The binder covers a mostly helical surface of a heme-binding protein from Gammaproteobacteria: a charged helix near the N-terminus, the C-terminal helix and chain end, and a neighbouring hydrophobic strand.

Target sequence: MKQKSVITLDDAHAILDAAQKEAESQGWNVAIAVVDDGGHLVALRRLDGCAPMGSYVATEKARSAALGGKETQAFEDMINGGRAAFLSVPELKATMTGGVPVMVDGQLAGAVGVSGVKPDQDAQTAKAGVASVTG

Starting antibody Fv: VH: QVQLKESGPGLVAPSQSLSITCTVSGFSLTNAGVHWVRQPPGKGLEWLGVIYYDGSTKYNSALMSRLSINRDNSKSQVFLKLNSLQTDDTAIYYCARFNLLHSRSLAYWGQGTLVTVSA VL: DIQMTQSPASLSASVGETVTITCRASENIKKYLAWYQHKQGKSPQLLVYNADKLAEGVPSRFSGSGSGTQFSLKINSLQPEDFGSYYCQHNFGTTFTFGGGTKLEIK

Predicted structure:
Amino acid sequence: MKQKSVITLDDAHAILDAAQKEAESQGWNVAIAVVDDGGHLVALRRLDGCAPMGSYVATEKARSAALGGKETQAFEDMINGGRAAFLSVPELKATMTGGVPVMVDGQLAGAVGVSGVKPDQDAQTAKAGVASVTG
Amino acid sequence: QVQLKESGPGLVAPSQSLSITCTVSGFSLTNAGVHWVRQPPGKGLEWLGVIYYDGSTKYNSALMSRLSINRDNSKSQVFLKLNSLQTDDTAIYYCARFNLLHSRSLAYWGQGTLVTVSA
Amino acid sequence: DIQMTQSPASLSASVGETVTITCRASENIKKYLAWYQHKQGKSPQLLVYNADKLAEGVPSRFSGSGSGTQFSLKINSLQPEDFGSYYCQHNFGTTFTFGGGTKLEIK
Repeated sequence: MKQKSVITLDDAHAILDAAQKEAESQGWNVAIAVVDDGGHLVALRRLDGCAPMGSYVATEKARSAALGGKETQAFEDMINGGRAAFLSVPELKATMTGGVPVMVDGQLAGAVGVSGVKPDQDAQTAKAGVASVTG
Repeated sequence: QVQLKESGPGLVAPSQSLSITCTVSGFSLTNAGVHWVRQPPGKGLEWLGVIYYDGSTKYNSALMSRLSINRDNSKSQVFLKLNSLQTDDTAIYYCARFNLLHSRSLAYWGQGTLVTVSA
Repeated sequence: DIQMTQSPASLSASVGETVTITCRASENIKKYLAWYQHKQGKSPQLLVYNADKLAEGVPSRFSGSGSGTQFSLKINSLQPEDFGSYYCQHNFGTTFTFGGGTKLEIK
């Protein structure tokens, strides 16, 4: 059997705390979702001022990053660059920038998704969360 | 498995620039950040800065005007540059990394390299 | 930057005694605090993370406590190998400030 690291609830809280601190420092009202390595929701935080849809979009961005093993920006770039066939990939519902995987020893441990501001700002917020547990 | 090793110039004159290389093994720089910490003789540990997994940097605000951190991911190297050296920049310089996920603290350290700034 | 105020700056104690070192943060850092031991000639060693969790291989005579802005490191039944310097460090936000350190000398 193969061993790998996966995020715990405590890791998810650290990610949420760091991403929220980044968003607040920028004045951004976002939703932040943390999923496990299977793409299943572990924790979610929607900051005041973020629309309710943000909770769902952030969760699906996180799931898409976990299932695809990449930042969701890569999926968005591929589709916008002309590979429309990628839209047919099953189970990837939010192929928009703002989902970022958590990688440990080259293996997926979980993912973070952020929604509520511009694509690059969503990704910046998600990356602040990832950095808090990867340094 | 995870290892970090500093390589520096030893002795440097005031007003010049310091360059230190941290060579890492057992992990990819694109998966984990690298921190720089120093200890002047007879003084405490001072956090200098970090280059994160995505290449973004943060610096100690007291030093940020003189300090830059860069990396070469293909060579597994992180570079510390400190300009306009003063004698109080004499210190042991360390690079360090988190123990990922569960500790979120600097668990892996290099052995350190002494840099003396002297006229 | 979040400022970390550590006390005392130095401390002398005998083998077998219990000592406590404290650290105060300038703002709420929740539980995001670590303790390190640094002996001269060695690299720093992580002792405690997340305020109260022992790092792998650290003797159970060490314990951390606190949250928010007030934190403590306690060493029960002090041993000769425990002399050296101790540092707290926050790991909340974008910087990672150390406390000023505590030099522990064994009588």

All structures and binding outcomes here are computed, not measured. Numbering is sequential along each chain, without an antibody scheme. Binder residues are marked VH or VL, and unmarked residues are the target's.

What happens when the starting design takes VH D54N and L100P with VL K30L and Y32N?

Prediction: Binding is weaker in the model. D17 loses both its salt bridge from VL K30 and its hydrogen bond from VL Y32, a plausible cost. VH P100 keeps the leucine's contacts with V104 and T134, though proline may constrain the loop. No single mutation can be blamed.

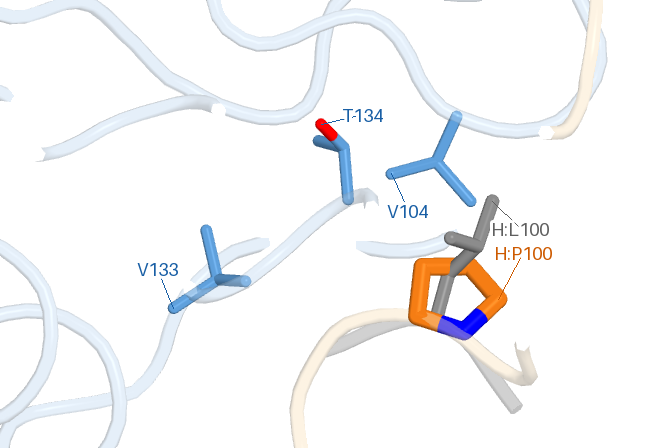
VH L100P beside V104, V133 and T134, with the old side chain gray, the new one orange and target residues blue. Here and below, any dashes link polar atoms that lie close in one sampled model; only those that persist from model to model count as bonds in the text.

How does VL K31Y fare alone?

Prediction: Predicted binding is essentially unchanged. The lysine's salt bridge to D10 gives way to glancing tyrosine contacts with D10 and H13, suggesting that this bridge is dispensable. The starting design stays.

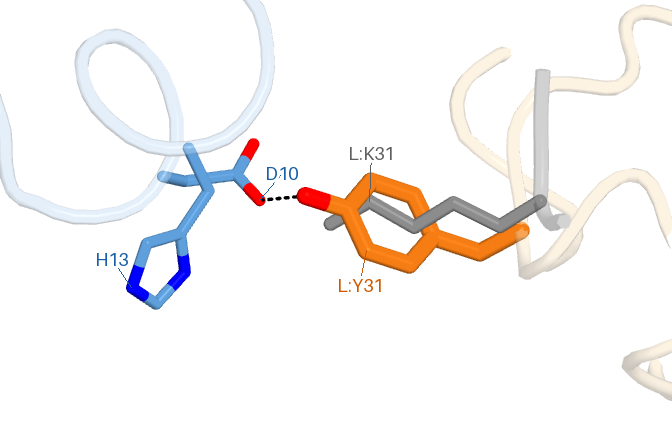
VL K31Y near D10 and H13.

What about VH L100W with VL K31I, Y32W and G93S?

Prediction: This candidate comes out far behind in the prediction. VH W100 keeps V104 but trades T134 for S5, and neighbouring VH L101 loses its backbone hydrogen bond to V133, so the bulky ring may displace CDR-H3. VL I31 gives up the D10 bridge, while VL W32 still bonds to D17 and VL S93 meets K21.

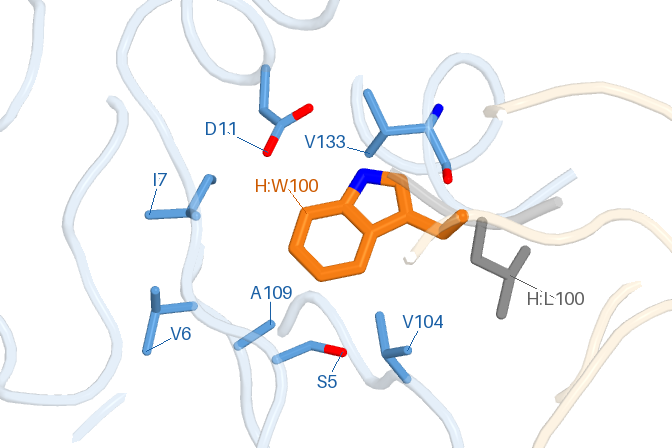
VH L100W among S5, I7, V104 and V133.

What follows from VH F98V and L100I with VL E27D and Y32L?

Prediction: Predicted binding is much weaker, and the binder cannot be placed reliably. The original residues touch V104, T134, G135, K21 and D17, so several supports may be disturbed at once.

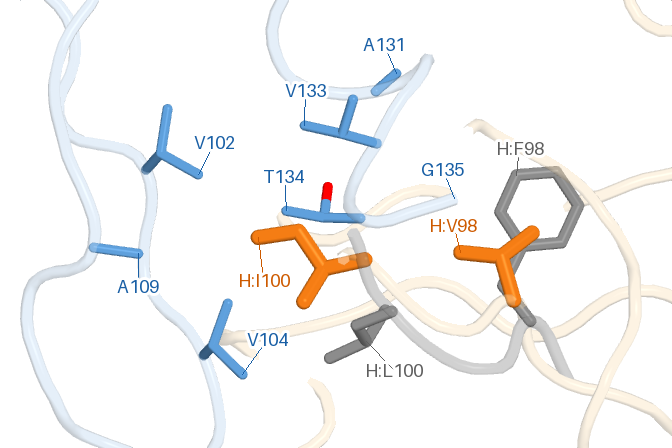
VH L100I and F98V near V104, T134 and G135.

How do VH I51V, L100I and R104N combine with VL Y32I?

Prediction: Predicted binding is greatly reduced, with no trustworthy complex to inspect. Chemistry suggests a reason: neutral asparagine cannot replace the salt bridges from VH R104 to D10 and D11, and isoleucine lacks a hydroxyl to offer D17.

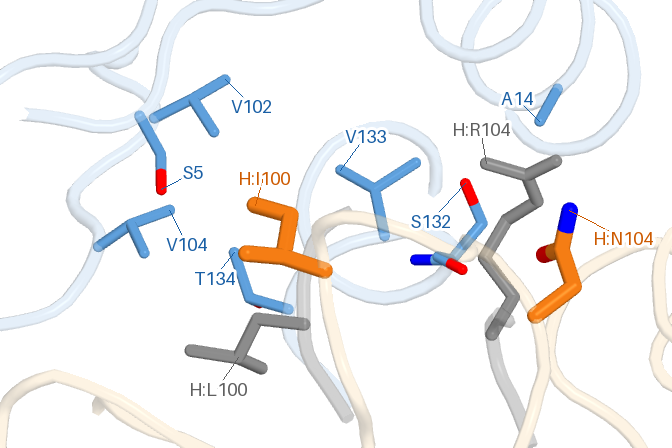
VH R104N and L100I near A14, V104, S132 and V133.

What does VH Y52L do in CDR-H2?

Prediction: It is predicted to strengthen binding and is carried forward. Leucine rests against A131 and G135 just as tyrosine does, so the contacts do not explain the gain. A smaller side chain may fit more easily beside the target's chain end.

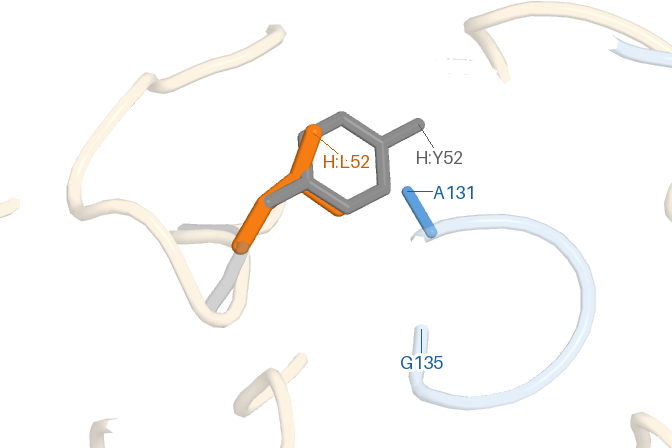
VH Y52L beside A131 and G135.

With VH L52 in place, what does VH Y53N do?

Prediction: Predicted binding is weaker than for the best design so far. The tyrosine lies across K127, V130 and A131, whereas asparagine only grazes T134. The ring's broad cover of this helix is probably what is missed.

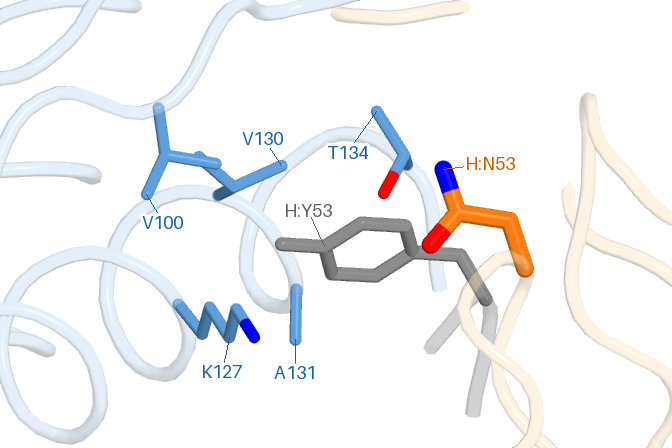
VH Y53N near K127, V130, A131 and T134.

And VH L52Q?

Prediction: Predicted binding is about the same, and leucine stays. Glutamine keeps the G135 contact and loses A131. Since a polar residue matches leucine, the earlier gain may owe more to removing the aromatic ring than to hydrophobicity.

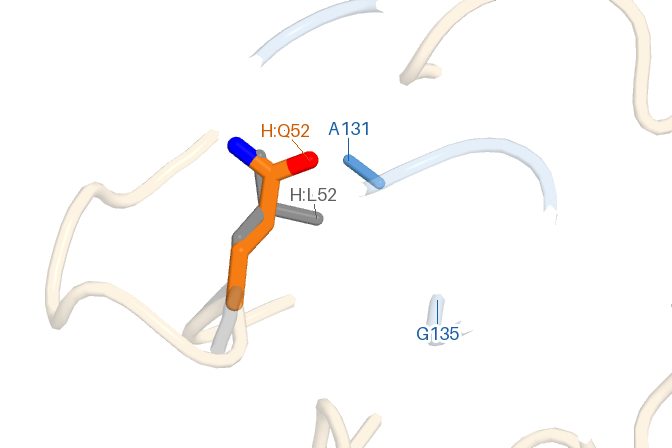
VH L52Q beside A131 and G135.

What comes of VH N31Y, K58R and F98L with VL T94L?

Prediction: Predicted binding is improved, and all four mutations are kept. VL L94 reaches A128, A131 and S132, where threonine has no lasting contact. VH Y31 settles against M103 and G106, which asparagine only brushes. VH L98 keeps G135 but loses T134, and VH R58 skims E22. Added nonpolar contact may outweigh the lost salt bridges from VH R104 to D10 and VL E27 to K21, though no mutation's share is isolated.

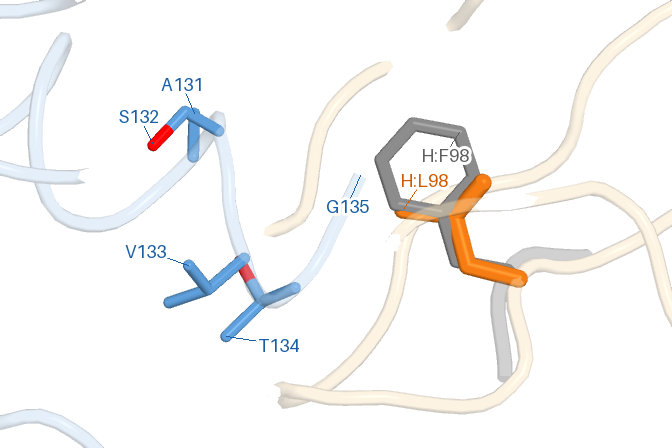
VH F98L beside A131 through G135.

On this new background, what does VH G33H do?

Prediction: Predicted binding is much weaker. Glycine bonds to T134 through its backbone. Histidine makes hydrogen bonds with A131, T134 and G135, but VH L52, Y53 and L100 lose their contacts with G135, A131 and T134 respectively. Making room for a side chain seems to disrupt the surrounding fit.

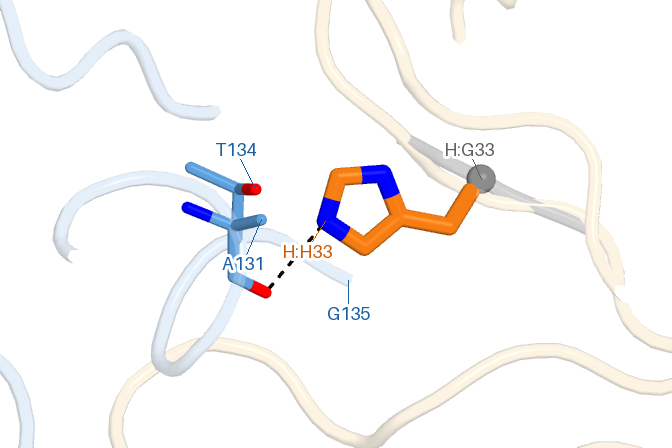
VH G33H beside A131, T134 and G135.

Where do VH Y31E and L52I with VL F92I and L94T land?

Prediction: The candidate comes out behind in the prediction. VL T94 keeps only A131 of the leucine's partners, and VH E31 exchanges packing against G106 for hydrogen bonds to the backbone of D105 and G106. VH I52 keeps the same contacts, and VL I92 loses only faint ones. Reduced nonpolar cover is a possible cause.

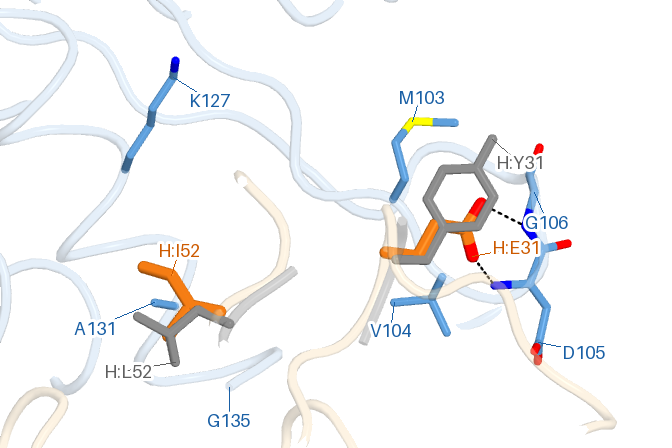
VH Y31E and L52I near M103, D105, G106, A131 and G135.

What if VH L100F and L101F join VL E27Y and Y32S?

Prediction: Together they are predicted to weaken binding. VH F101 meets S5, giving up the leucine's place against V104 and V133 and its backbone bond, although VH F100 stays on that patch. VL S32 loses the tyrosine's hold on A14 and D17. Either loss could matter.

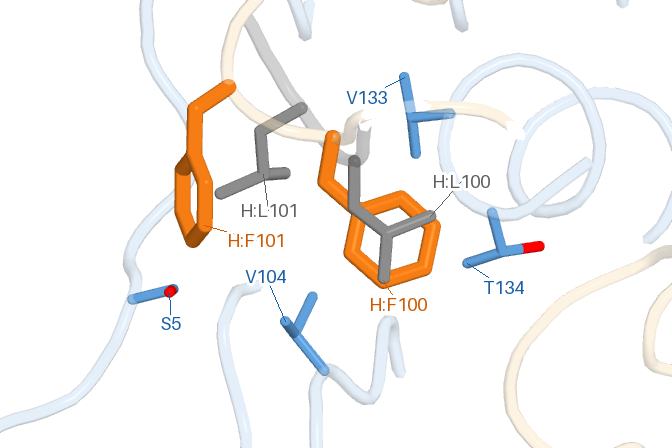
VH L101F and L100F near S5, V104, V133 and T134, with the old binder laid onto the new pose.

How do VH A32V, D54S and R104K fare with VL L94F?

Prediction: Predicted binding is sharply reduced. VH K104 retains the charge, yet loses arginine's D11 bridge and its contacts with A14 and V133, keeping only S132. VL F94 loses the leucine's seat on the C-terminal helix. Shape may matter at both sites, though their effects are not separated.

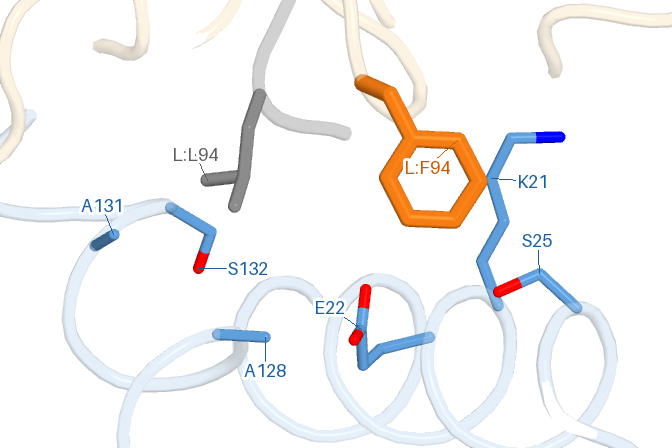
VL L94F near K21, E22, A128, A131 and S132.

What is the effect of VL K31H?

Prediction: The candidate comes out roughly level in the prediction and is not kept. A hydrogen bond replaces the salt bridge to D10, which also gains a bridge from VH R104 and a hydrogen bond from VL N50. As with tyrosine here, the lysine seems replaceable.

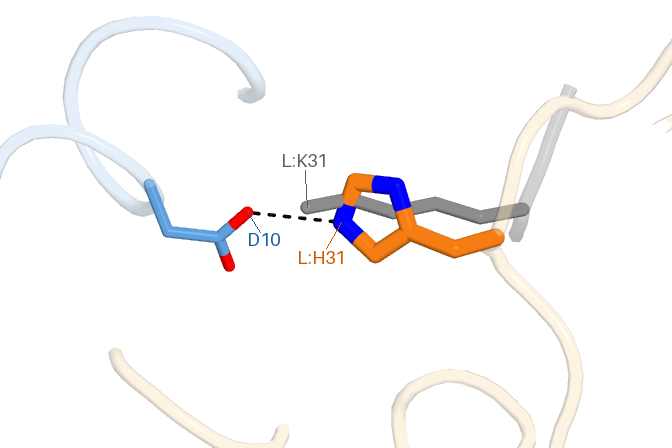
VL K31H beside D10.

And VH L101I?

Prediction: Predicted binding is effectively unchanged, so leucine remains. Isoleucine preserves the contacts with V104 and V133 and the backbone bond to V133, and also touches D11. Either aliphatic shape appears to suit this hydrophobic patch.

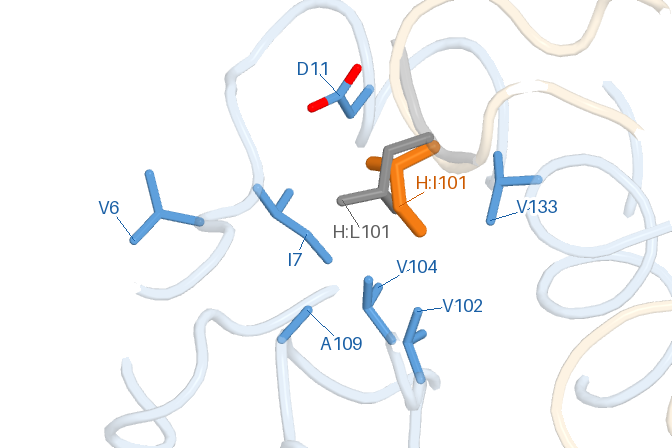
VH L101I among I7, D11, V104 and V133.

What results from VH Y31V, A32L, H35V and R58K?

Prediction: This set is predicted to weaken binding greatly, and the modelled pose is too uncertain to explain why. It removes the ring that covers M103 and G106 and alters both sides of VH G33, possibly reshaping CDR-H1.

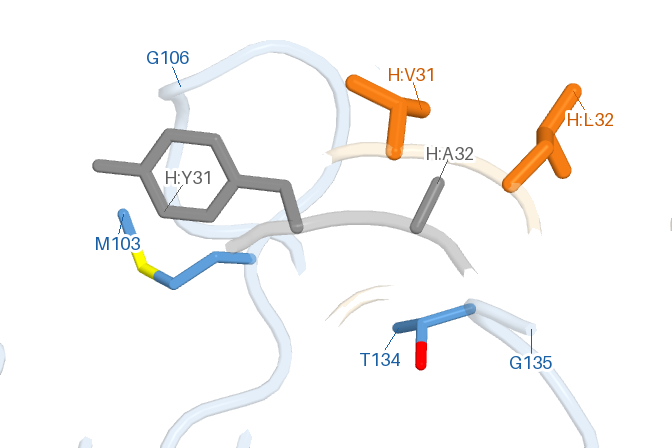
VH Y31V and A32L near M103, G106, T134 and G135.

What about VH G33Q and I51V with VL Y32F and L94F?

Prediction: The candidate falls far behind in the prediction, without a dependable pose. Replacing VH G33 is a suspect, given the histidine result, but VL F32 also lacks the hydroxyl for D17, and VL F94 brings more bulk to the site beside A128 and A131.

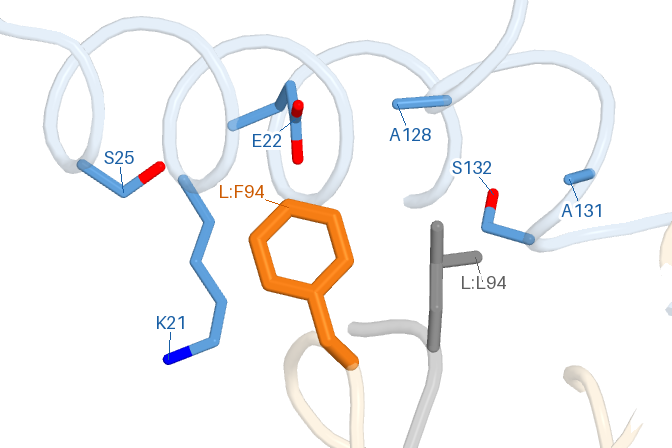
VL L94F near A128, A131 and S132, with the variant laid onto the earlier design's pose.

The best design overall carries VH N31Y, Y52L, K58R and F98L with VL T94L. Its predicted binding is much stronger than the starting design's, and its interface is modelled with confidence.

Final sequence: VH: QVQLKESGPGLVAPSQSLSITCTVSGFSLTYAGVHWVRQPPGKGLEWLGVILYDGSTRYNSALMSRLSINRDNSKSQVFLKLNSLQTDDTAIYYCARLNLLHSRSLAYWGQGTLVTVSA VL: DIQMTQSPASLSASVGETVTITCRASENIKKYLAWYQHKQGKSPQLLVYNADKLAEGVPSRFSGSGSGTQFSLKINSLQPEDFGSYYCQHNFGLTFTFGGGTKLEIK

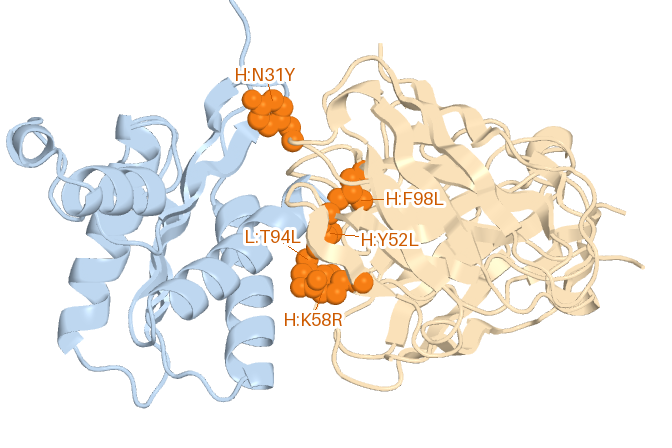
The final complex, with the target pale blue, the binder pale orange and side chains that differ from the start as orange spheres.

The predictions favor a close fit around the target's C-terminal helix: glycine at VH 33, leucine or glutamine at VH 52, and tyrosine at VH 53. On V104, V133 and T134 they favor leucine at VH 100 and leucine or isoleucine at VH 101. Evidence from combined mutations also supports leucine at VL 94, tyrosine at VH 31 against M103, and polar partners for the acidic helix, with VH R104 at D11 and VL K30 and Y32 at D17. VL 31 is tolerant.

The clearest things to avoid are a bulky side chain at VH 33 and loss of the VH 53 ring. Aromatics at VH 100, VH 101 or VL 94, and replacements for VH R104 or VL Y32, are also disfavored, though seen only in combination. Extra hydrogen bonds do not appear to make up for disturbed packing.